# A minibinder for the flagellar protein FlgN

Our target is the flagellar protein FlgN from Microbacteriaceae.

Target sequence: MPETTTTEPTTQAEWELLTKRAEAVVEQEAGDPGMFQPLMHECHVLLLDIGLLLARLNDERYAAEREWTRVRNVTMVRYIEHGATFARAQGDVAALDERKKADDLKVIFHHAEDTQKALQAKHYSLMNVNRGLQSAMYEGGRRNA

Starting binder sequence: NRKKREAIELLEEMLDQLEDMLDDYRDNGQFAQAEDVEEQMEEIRRVLDAVKADLDAEEDDDR

Every structure here is computed, and every outcome comes from comparing predicted interfaces, so nothing is measured.

## The binder's first helix

We begin with the binder carrying Gln17Asn, which is predicted to outperform the starting design in binding the target. The starting design has no reliable placement on FlgN, and the shorter amide of Asn17 makes no lasting contact with it, so the contacts don't explain the gain. This mutant becomes our template, the best design so far, on which the next mutations are made.

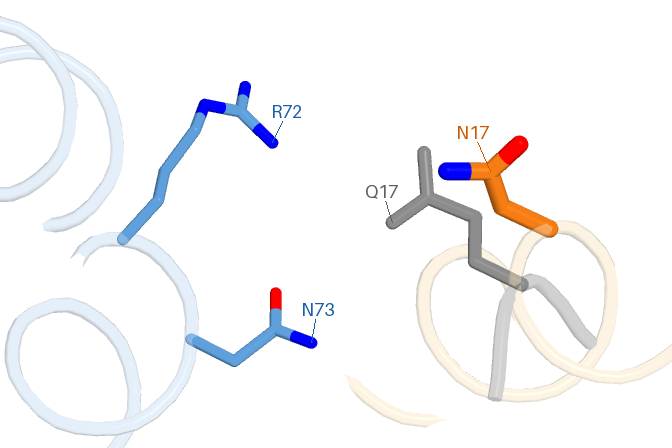
Gln17Asn near target Arg72 and Asn73, with the old side chain in gray, the new one in orange and target residues in blue. Dashes in these pictures mark polar contacts in a single prediction; the description keeps to bonds found in a majority of the models.

Now, when it comes to Ala7Gln/Leu11Phe, predicted binding gets far worse. In the template, Ala7 and Leu11 both rest against the target's Ile80, while the mutant cannot be placed with confidence. Both new side chains are larger, and one is polar, so they may crowd this hydrophobic spot, though we can't say which matters more.

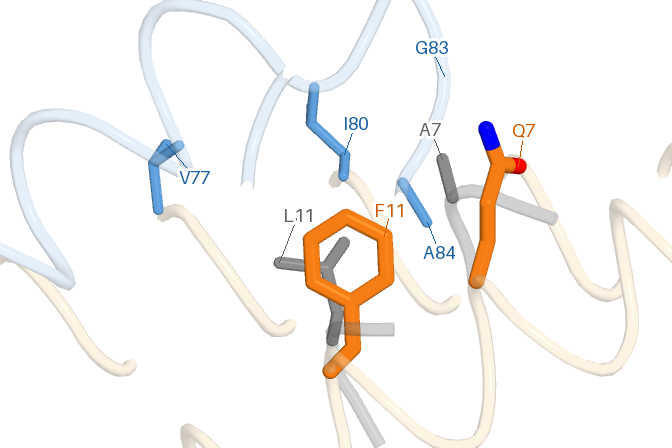
Ala7Gln/Leu11Phe with target Val77, Ile80, Gly83 and Ala84.

## Both helices, from target Arg66 to Arg88

For this binder, Asp36Glu/Asp61Ala is predicted to help binding. On the second helix, Asp36 lies against the target's Arg66 and forms a salt bridge with it, whereas the longer Glu36 only grazes it. Binder position 61 has no stable contact before or after. The contacts offer no clear reason for the improvement, and both mutations join the template.

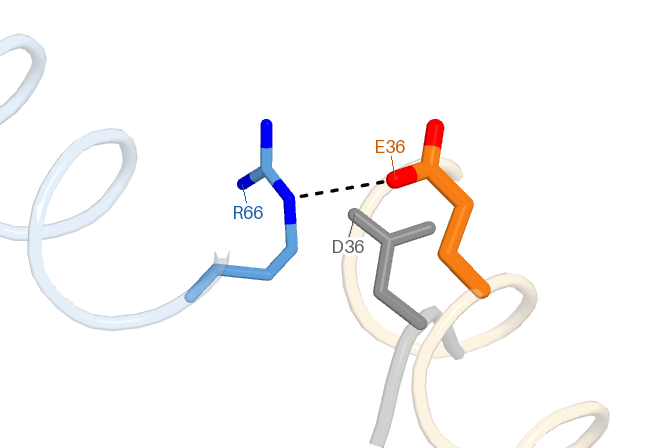
Asp36Glu beside target Arg66.

Next comes Leu10Arg/Gln33Glu, and the computed verdict is strongly destabilizing for binding. The binder's Leu10 nestles against target Met76, Ile80 and Ala84, while its Gln33 just brushes target Arg66. The mutant has no dependable binding mode. Putting a charge into that nonpolar patch is a plausible cause, but the two mutations are not separated here.

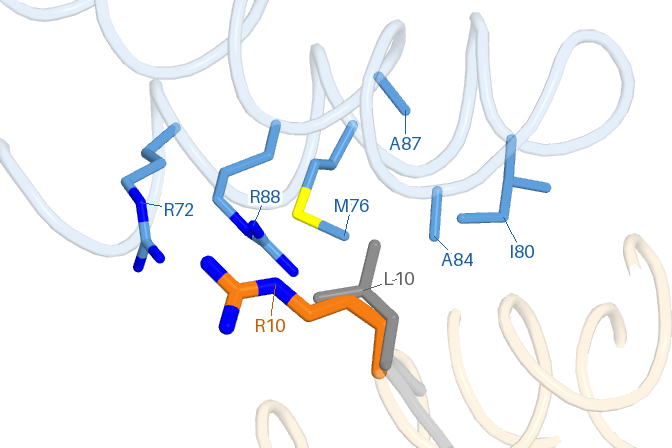
Leu10Arg among target residues including Met76, Ile80, Ala84 and Arg88.

With Arg26Gln/Val51Trp, the binder is predicted to hold the target more tightly. Binder position 26 makes no persistent contact either way, and neither does Val51. Trp51, however, reaches target Ile80 and Glu81, while the binder's Leu11 gives up its packing on Ile80. The broad indole ring may span a gap that valine cannot. We carry both mutations forward.

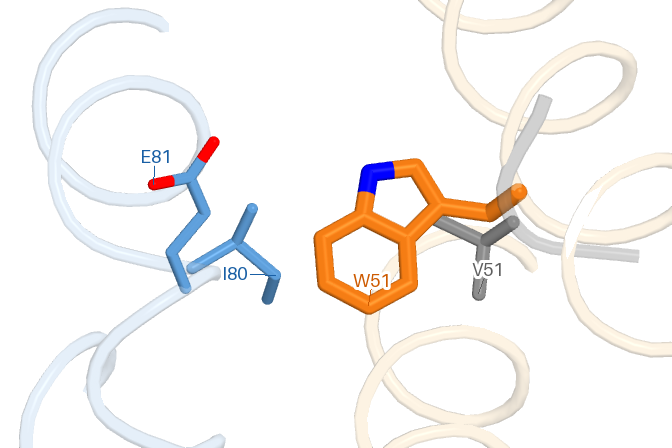
Val51Trp with target Ile80 and Glu81.

## The first helix along target Thr69 to Arg88

Take now the binder carrying Leu10Val/Gln40Tyr, which is predicted to bind far less well than the template. Leu10 now sits against target Met76, Ile80, Ala84 and Arg88, and on the binder's second helix Gln40 leans on target Arg70. After the change, the placement is uncertain. Valine may be too short to fill leucine's place, tyrosine may be too bulky, or both.

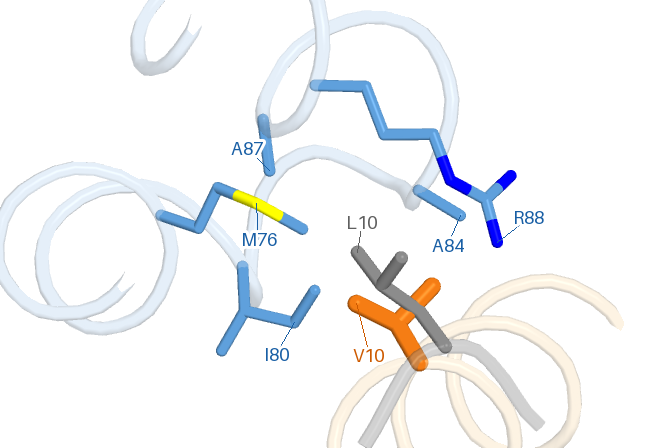
Leu10Val with target Met76, Ile80, Ala84, Ala87 and Arg88.

When it comes to Leu10Phe/Glu13Arg, modelled binding gets much worse. The template has Leu10 in its nonpolar patch and Glu13 in a salt bridge with the target's Arg88, but no convincing complex emerges for the mutant. Reversing the charge would set arginine against arginine, and a rigid phenyl ring may fit poorly where leucine does well.

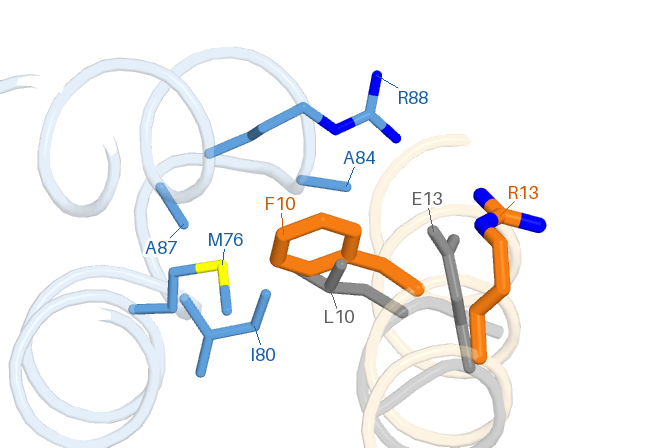
Leu10Phe/Glu13Arg with target residues including Met76, Ile80 and Arg88.

For this binder, Asn17Trp is predicted to hinder binding severely. Asn17 only skims the target's Thr69, yet with tryptophan there the binder has no reliable position. A side chain that makes little contact can still have little room, and that may be the case here.

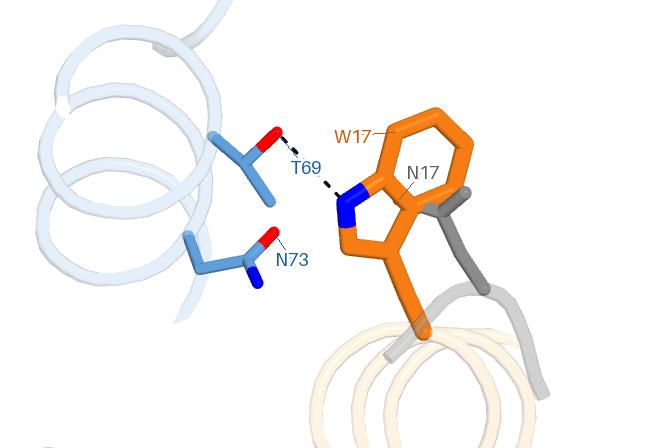
Asn17Trp with target Thr69 and Asn73.

One residue along we have Leu18His, and the computed verdict is strongly destabilizing for binding. Leu18 lightly touches target Thr69 and Asn73, whereas His18 packs against Asn73 and hydrogen-bonds to it. Binder Leu11, Asn17 and Met21 also gain packing, on target Ile80, Thr69 and Arg70 respectively.

But consider the target's Arg66. It loses its hydrogen bond with binder Tyr25, its packing with Gln33 and the salt bridge that Glu36 makes in the current template. Accommodating histidine may shift the binder at the expense of that region, so a new hydrogen bond need not mean a better interface.

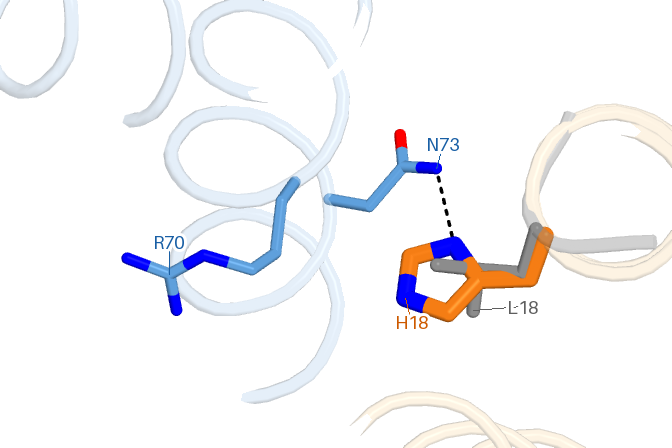
Leu18His with target Arg70 and Asn73, the old binder laid onto the new pose.

## Around target Met76 and Ile80

With Glu6Leu/Leu11Ile, the binder is expected to bind far less tightly. In the template, Glu6 has only a glancing contact with target Ala84, as does Leu11 with target Val77. The mutant can't be positioned with any confidence. Such light contacts don't explain so large a loss, and we can't assign it to either mutation.

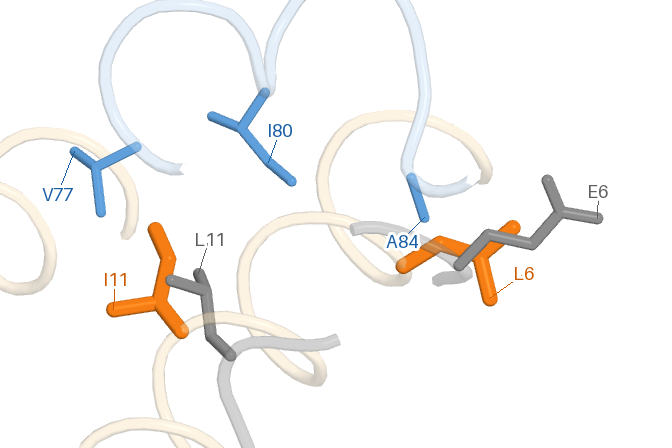
Glu6Leu/Leu11Ile with target Val77, Ile80 and Ala84.

Now consider the binder carrying Trp51Leu, which underperforms the template in predicted binding. Trp51 lies against target Ile80 and Glu81, but Leu51 keeps no regular contact. The binder's Leu11 returns to Ile80, and its Met21 stops packing on target Arg66. Because position 51 changes alone, we have evidence that the tryptophan itself contributes, probably through its reach and broad surface.

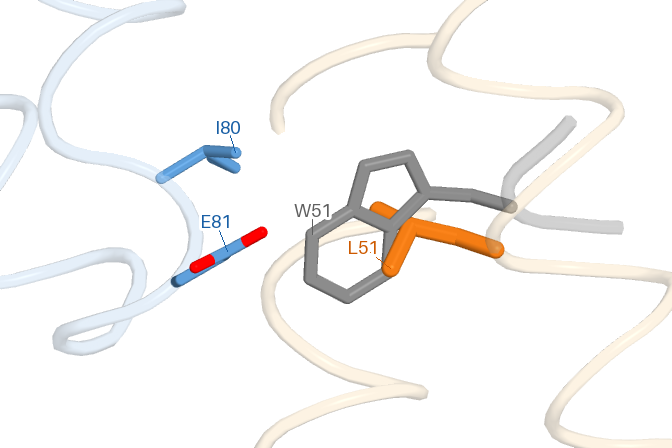
Trp51Leu with target Ile80 and Glu81.

As for Leu10Arg/Trp51Val, predicted binding gets far worse. Both original side chains cover the target's Ile80 and its neighbours, and without them there is no trustworthy pose. Earlier templates did settle on the target with Val51, which makes the charged Arg10 the likelier cause, although losing tryptophan may add to the damage.

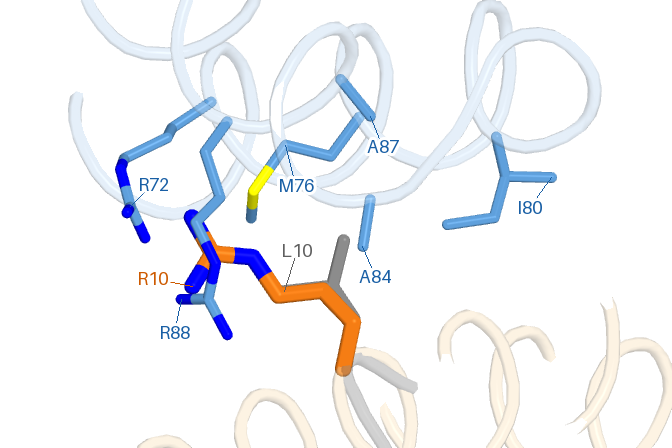
Leu10Arg with target residues including Met76, Ile80 and Arg88, the mutant laid onto the earlier design's pose.

With Ala7Gly/Leu10Gln, the modelled binder holds the target much less tightly. Ala7 normally meets target Ile80, next to the patch that Leu10 fills, and the mutant's placement is unresolved. Glycine removes a methyl group and tends to loosen a helix. Glutamine is uncharged, but its amide needs hydrogen-bond partners that nonpolar side chains can't supply. Either could contribute.

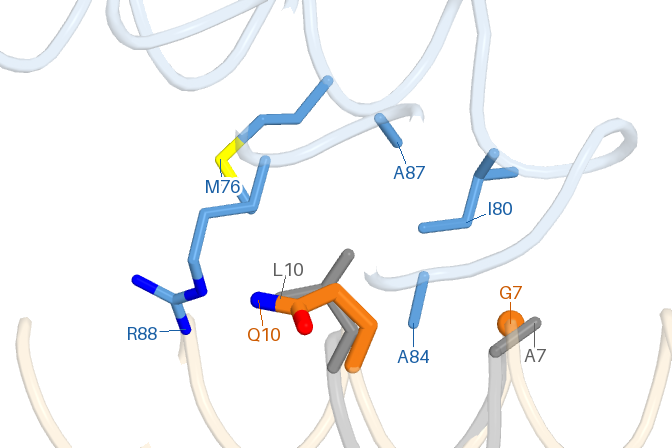
Ala7Gly/Leu10Gln with target residues including Met76, Ile80 and Ala84.

For this binder, Leu10Arg/Glu13Gln is computed to hinder binding badly. The mutations replace both the leucine that packs against target Arg88 and the glutamate that pairs with its charge, and no credible arrangement remains. We can infer an electrostatic cost on top of poorer packing, since a positive charge arrives near Arg88 just as a negative one leaves.

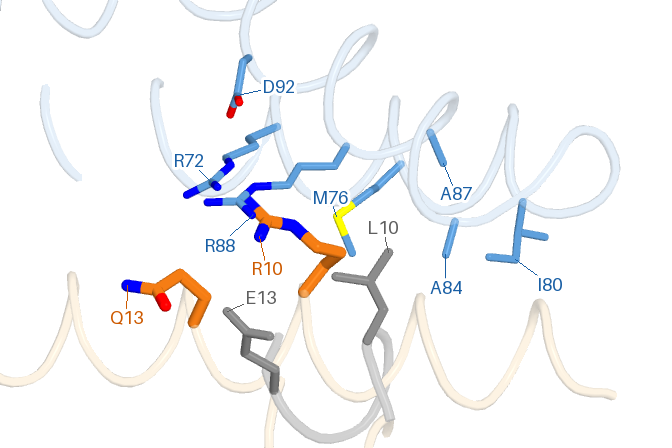
Leu10Arg/Glu13Gln with target residues including Met76, Ile80, Arg88 and Asp92.

The next change is Met14Gln, and the predicted verdict is strongly destabilizing for binding. Met14 lies along target Asn73 and Met76, while the Gln14 mutant has no well-defined place on the target. The two side chains are similar in length, so this single mutation suggests that the position depends on methionine's hydrophobic character.

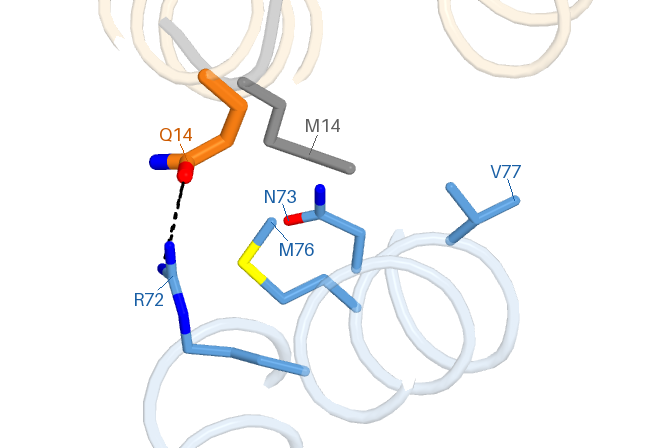
Met14Gln with target Arg72, Asn73, Met76 and Val77.

## The loop end and target Tyr62 to Asn73

With Gln30Val, the binder is predicted to bind the target more tightly. In the loop between the binder's helices, Gln30 makes only faint contact with target Asp59 and Tyr62. Val30 packs against Tyr62, and a compact nonpolar side chain plausibly suits that aromatic ring.

Other contacts move too. Binder Leu11 regains target Ile80, and binder Met21 shifts from target Arg66 to Glu65. Arg66 also loses a hydrogen bond from binder Tyr25 and packing from Gln33, and the binder's Asp24 comes close to the like-charged Glu65. Despite those possible costs, Val30 joins the template.

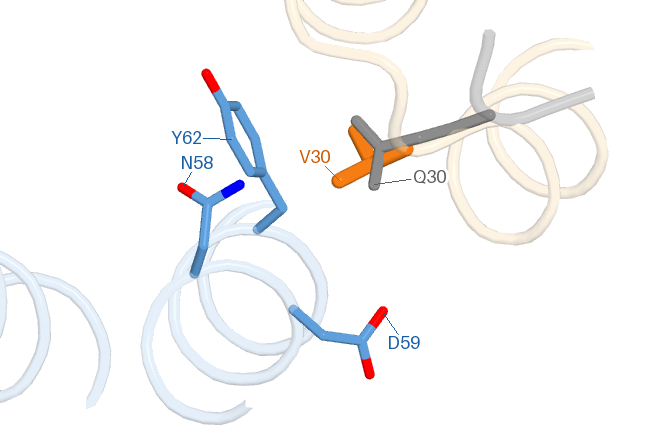
Gln30Val with target Asn58, Asp59 and Tyr62.

We turn to the binder carrying Met21Gln, which roughly matches the template in predicted binding. Met21 rests on target Glu65 and Thr69, while Gln21 keeps the Thr69 packing and adds a hydrogen bond to it. Binder Glu36 and Gln40 make new hydrogen bonds around target Arg66 and Arg70. In exchange, Gln40 loses its bond to the Arg66 backbone and its packing on Arg70, and binder Leu11 stops packing on target Ile80. In these polar surroundings the gains and losses seem to cancel, and the template keeps Met21.

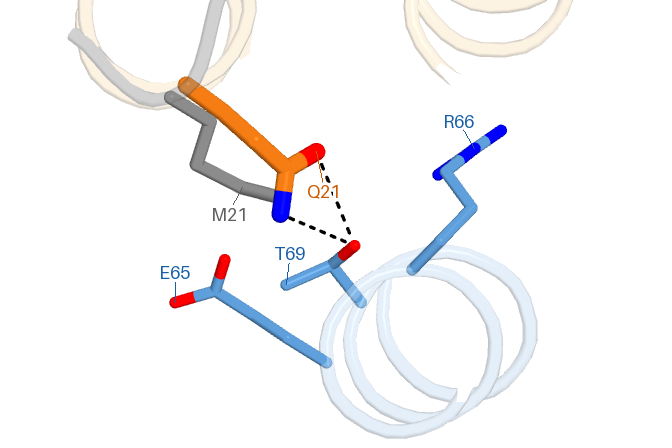
Met21Gln with target Glu65, Arg66 and Thr69.

For this binder, Met21Gln/Gln40Glu is predicted to be about neutral for binding. Gln21 again packs on target Thr69 without methionine's Glu65 packing, and hydrogen-bonds to Thr69 and Arg66. Where Gln40 bonds to the backbone of target Arg66 and leans on Arg70, Glu40 forms a salt bridge with Arg66 and both packs and hydrogen-bonds with target Asn73. Binder Gln33 gains packing on Arg66 but loses it on target Ala63, and binder Glu36 loses its Arg66 packing. This looks like another even trade, and neither mutation is kept.

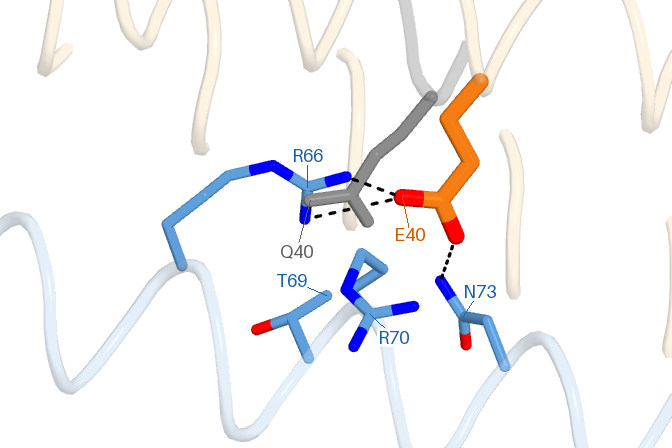
Gln40Glu with target Arg66, Thr69, Arg70 and Asn73.

## The whole interface

The best design overall carries Gln17Asn/Arg26Gln/Gln30Val/Asp36Glu/Val51Trp/Asp61Ala. It is predicted to bind far better than the starting design, and its interface is modelled with confidence.

Final binder sequence: NRKKREAIELLEEMLDNLEDMLDDYQDNGVFAQAEEVEEQMEEIRRVLDAWKADLDAEEDADR

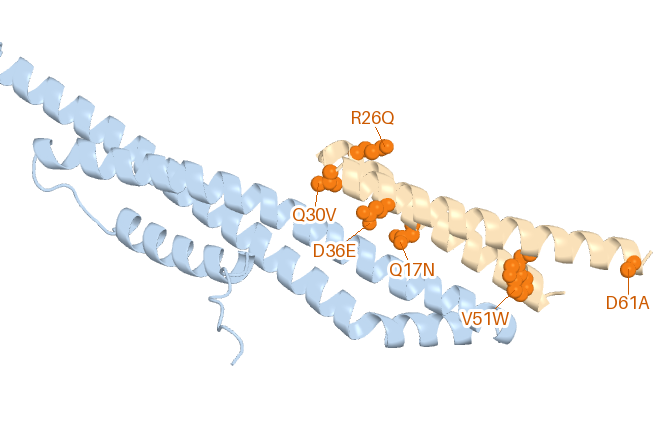
The final complex, with the target in pale blue, the binder in pale orange and side chains that differ from the start as orange spheres.

So what does FlgN want from a binder? Around its Met76, Val77, Ile80 and Ala84, the predictions favor a well-fitted nonpolar surface: the binder's small Ala7, its Leu10, Leu11, Met14 and Val47, and the large ring of Trp51. Single mutations support Met14 and Trp51. Every mutant that replaces Leu10 fares far worse, though each carries a second mutation. At the edge of this patch, the binder's acidic Glu13 pairs with target Arg88.

Around the target's Tyr62, the predictions favor valine over glutamine at binder position 30, alongside packing and hydrogen bonds from Asp24, Tyr25 and Asn28. Target Arg66 is met by binder Tyr25, Gln33, Glu36, Val37 and Gln40, a mostly polar set. This region allows some exchange, accepting glutamine at binder position 21 with or without glutamate at 40.

The predictions argue against glutamine at binder position 14, a bulky tryptophan at 17, histidine at 18 and shrinking 51 to leucine. Less directly, they warn against resizing Ala7, removing the negative charge at 13, or putting a polar or charged side chain at 10.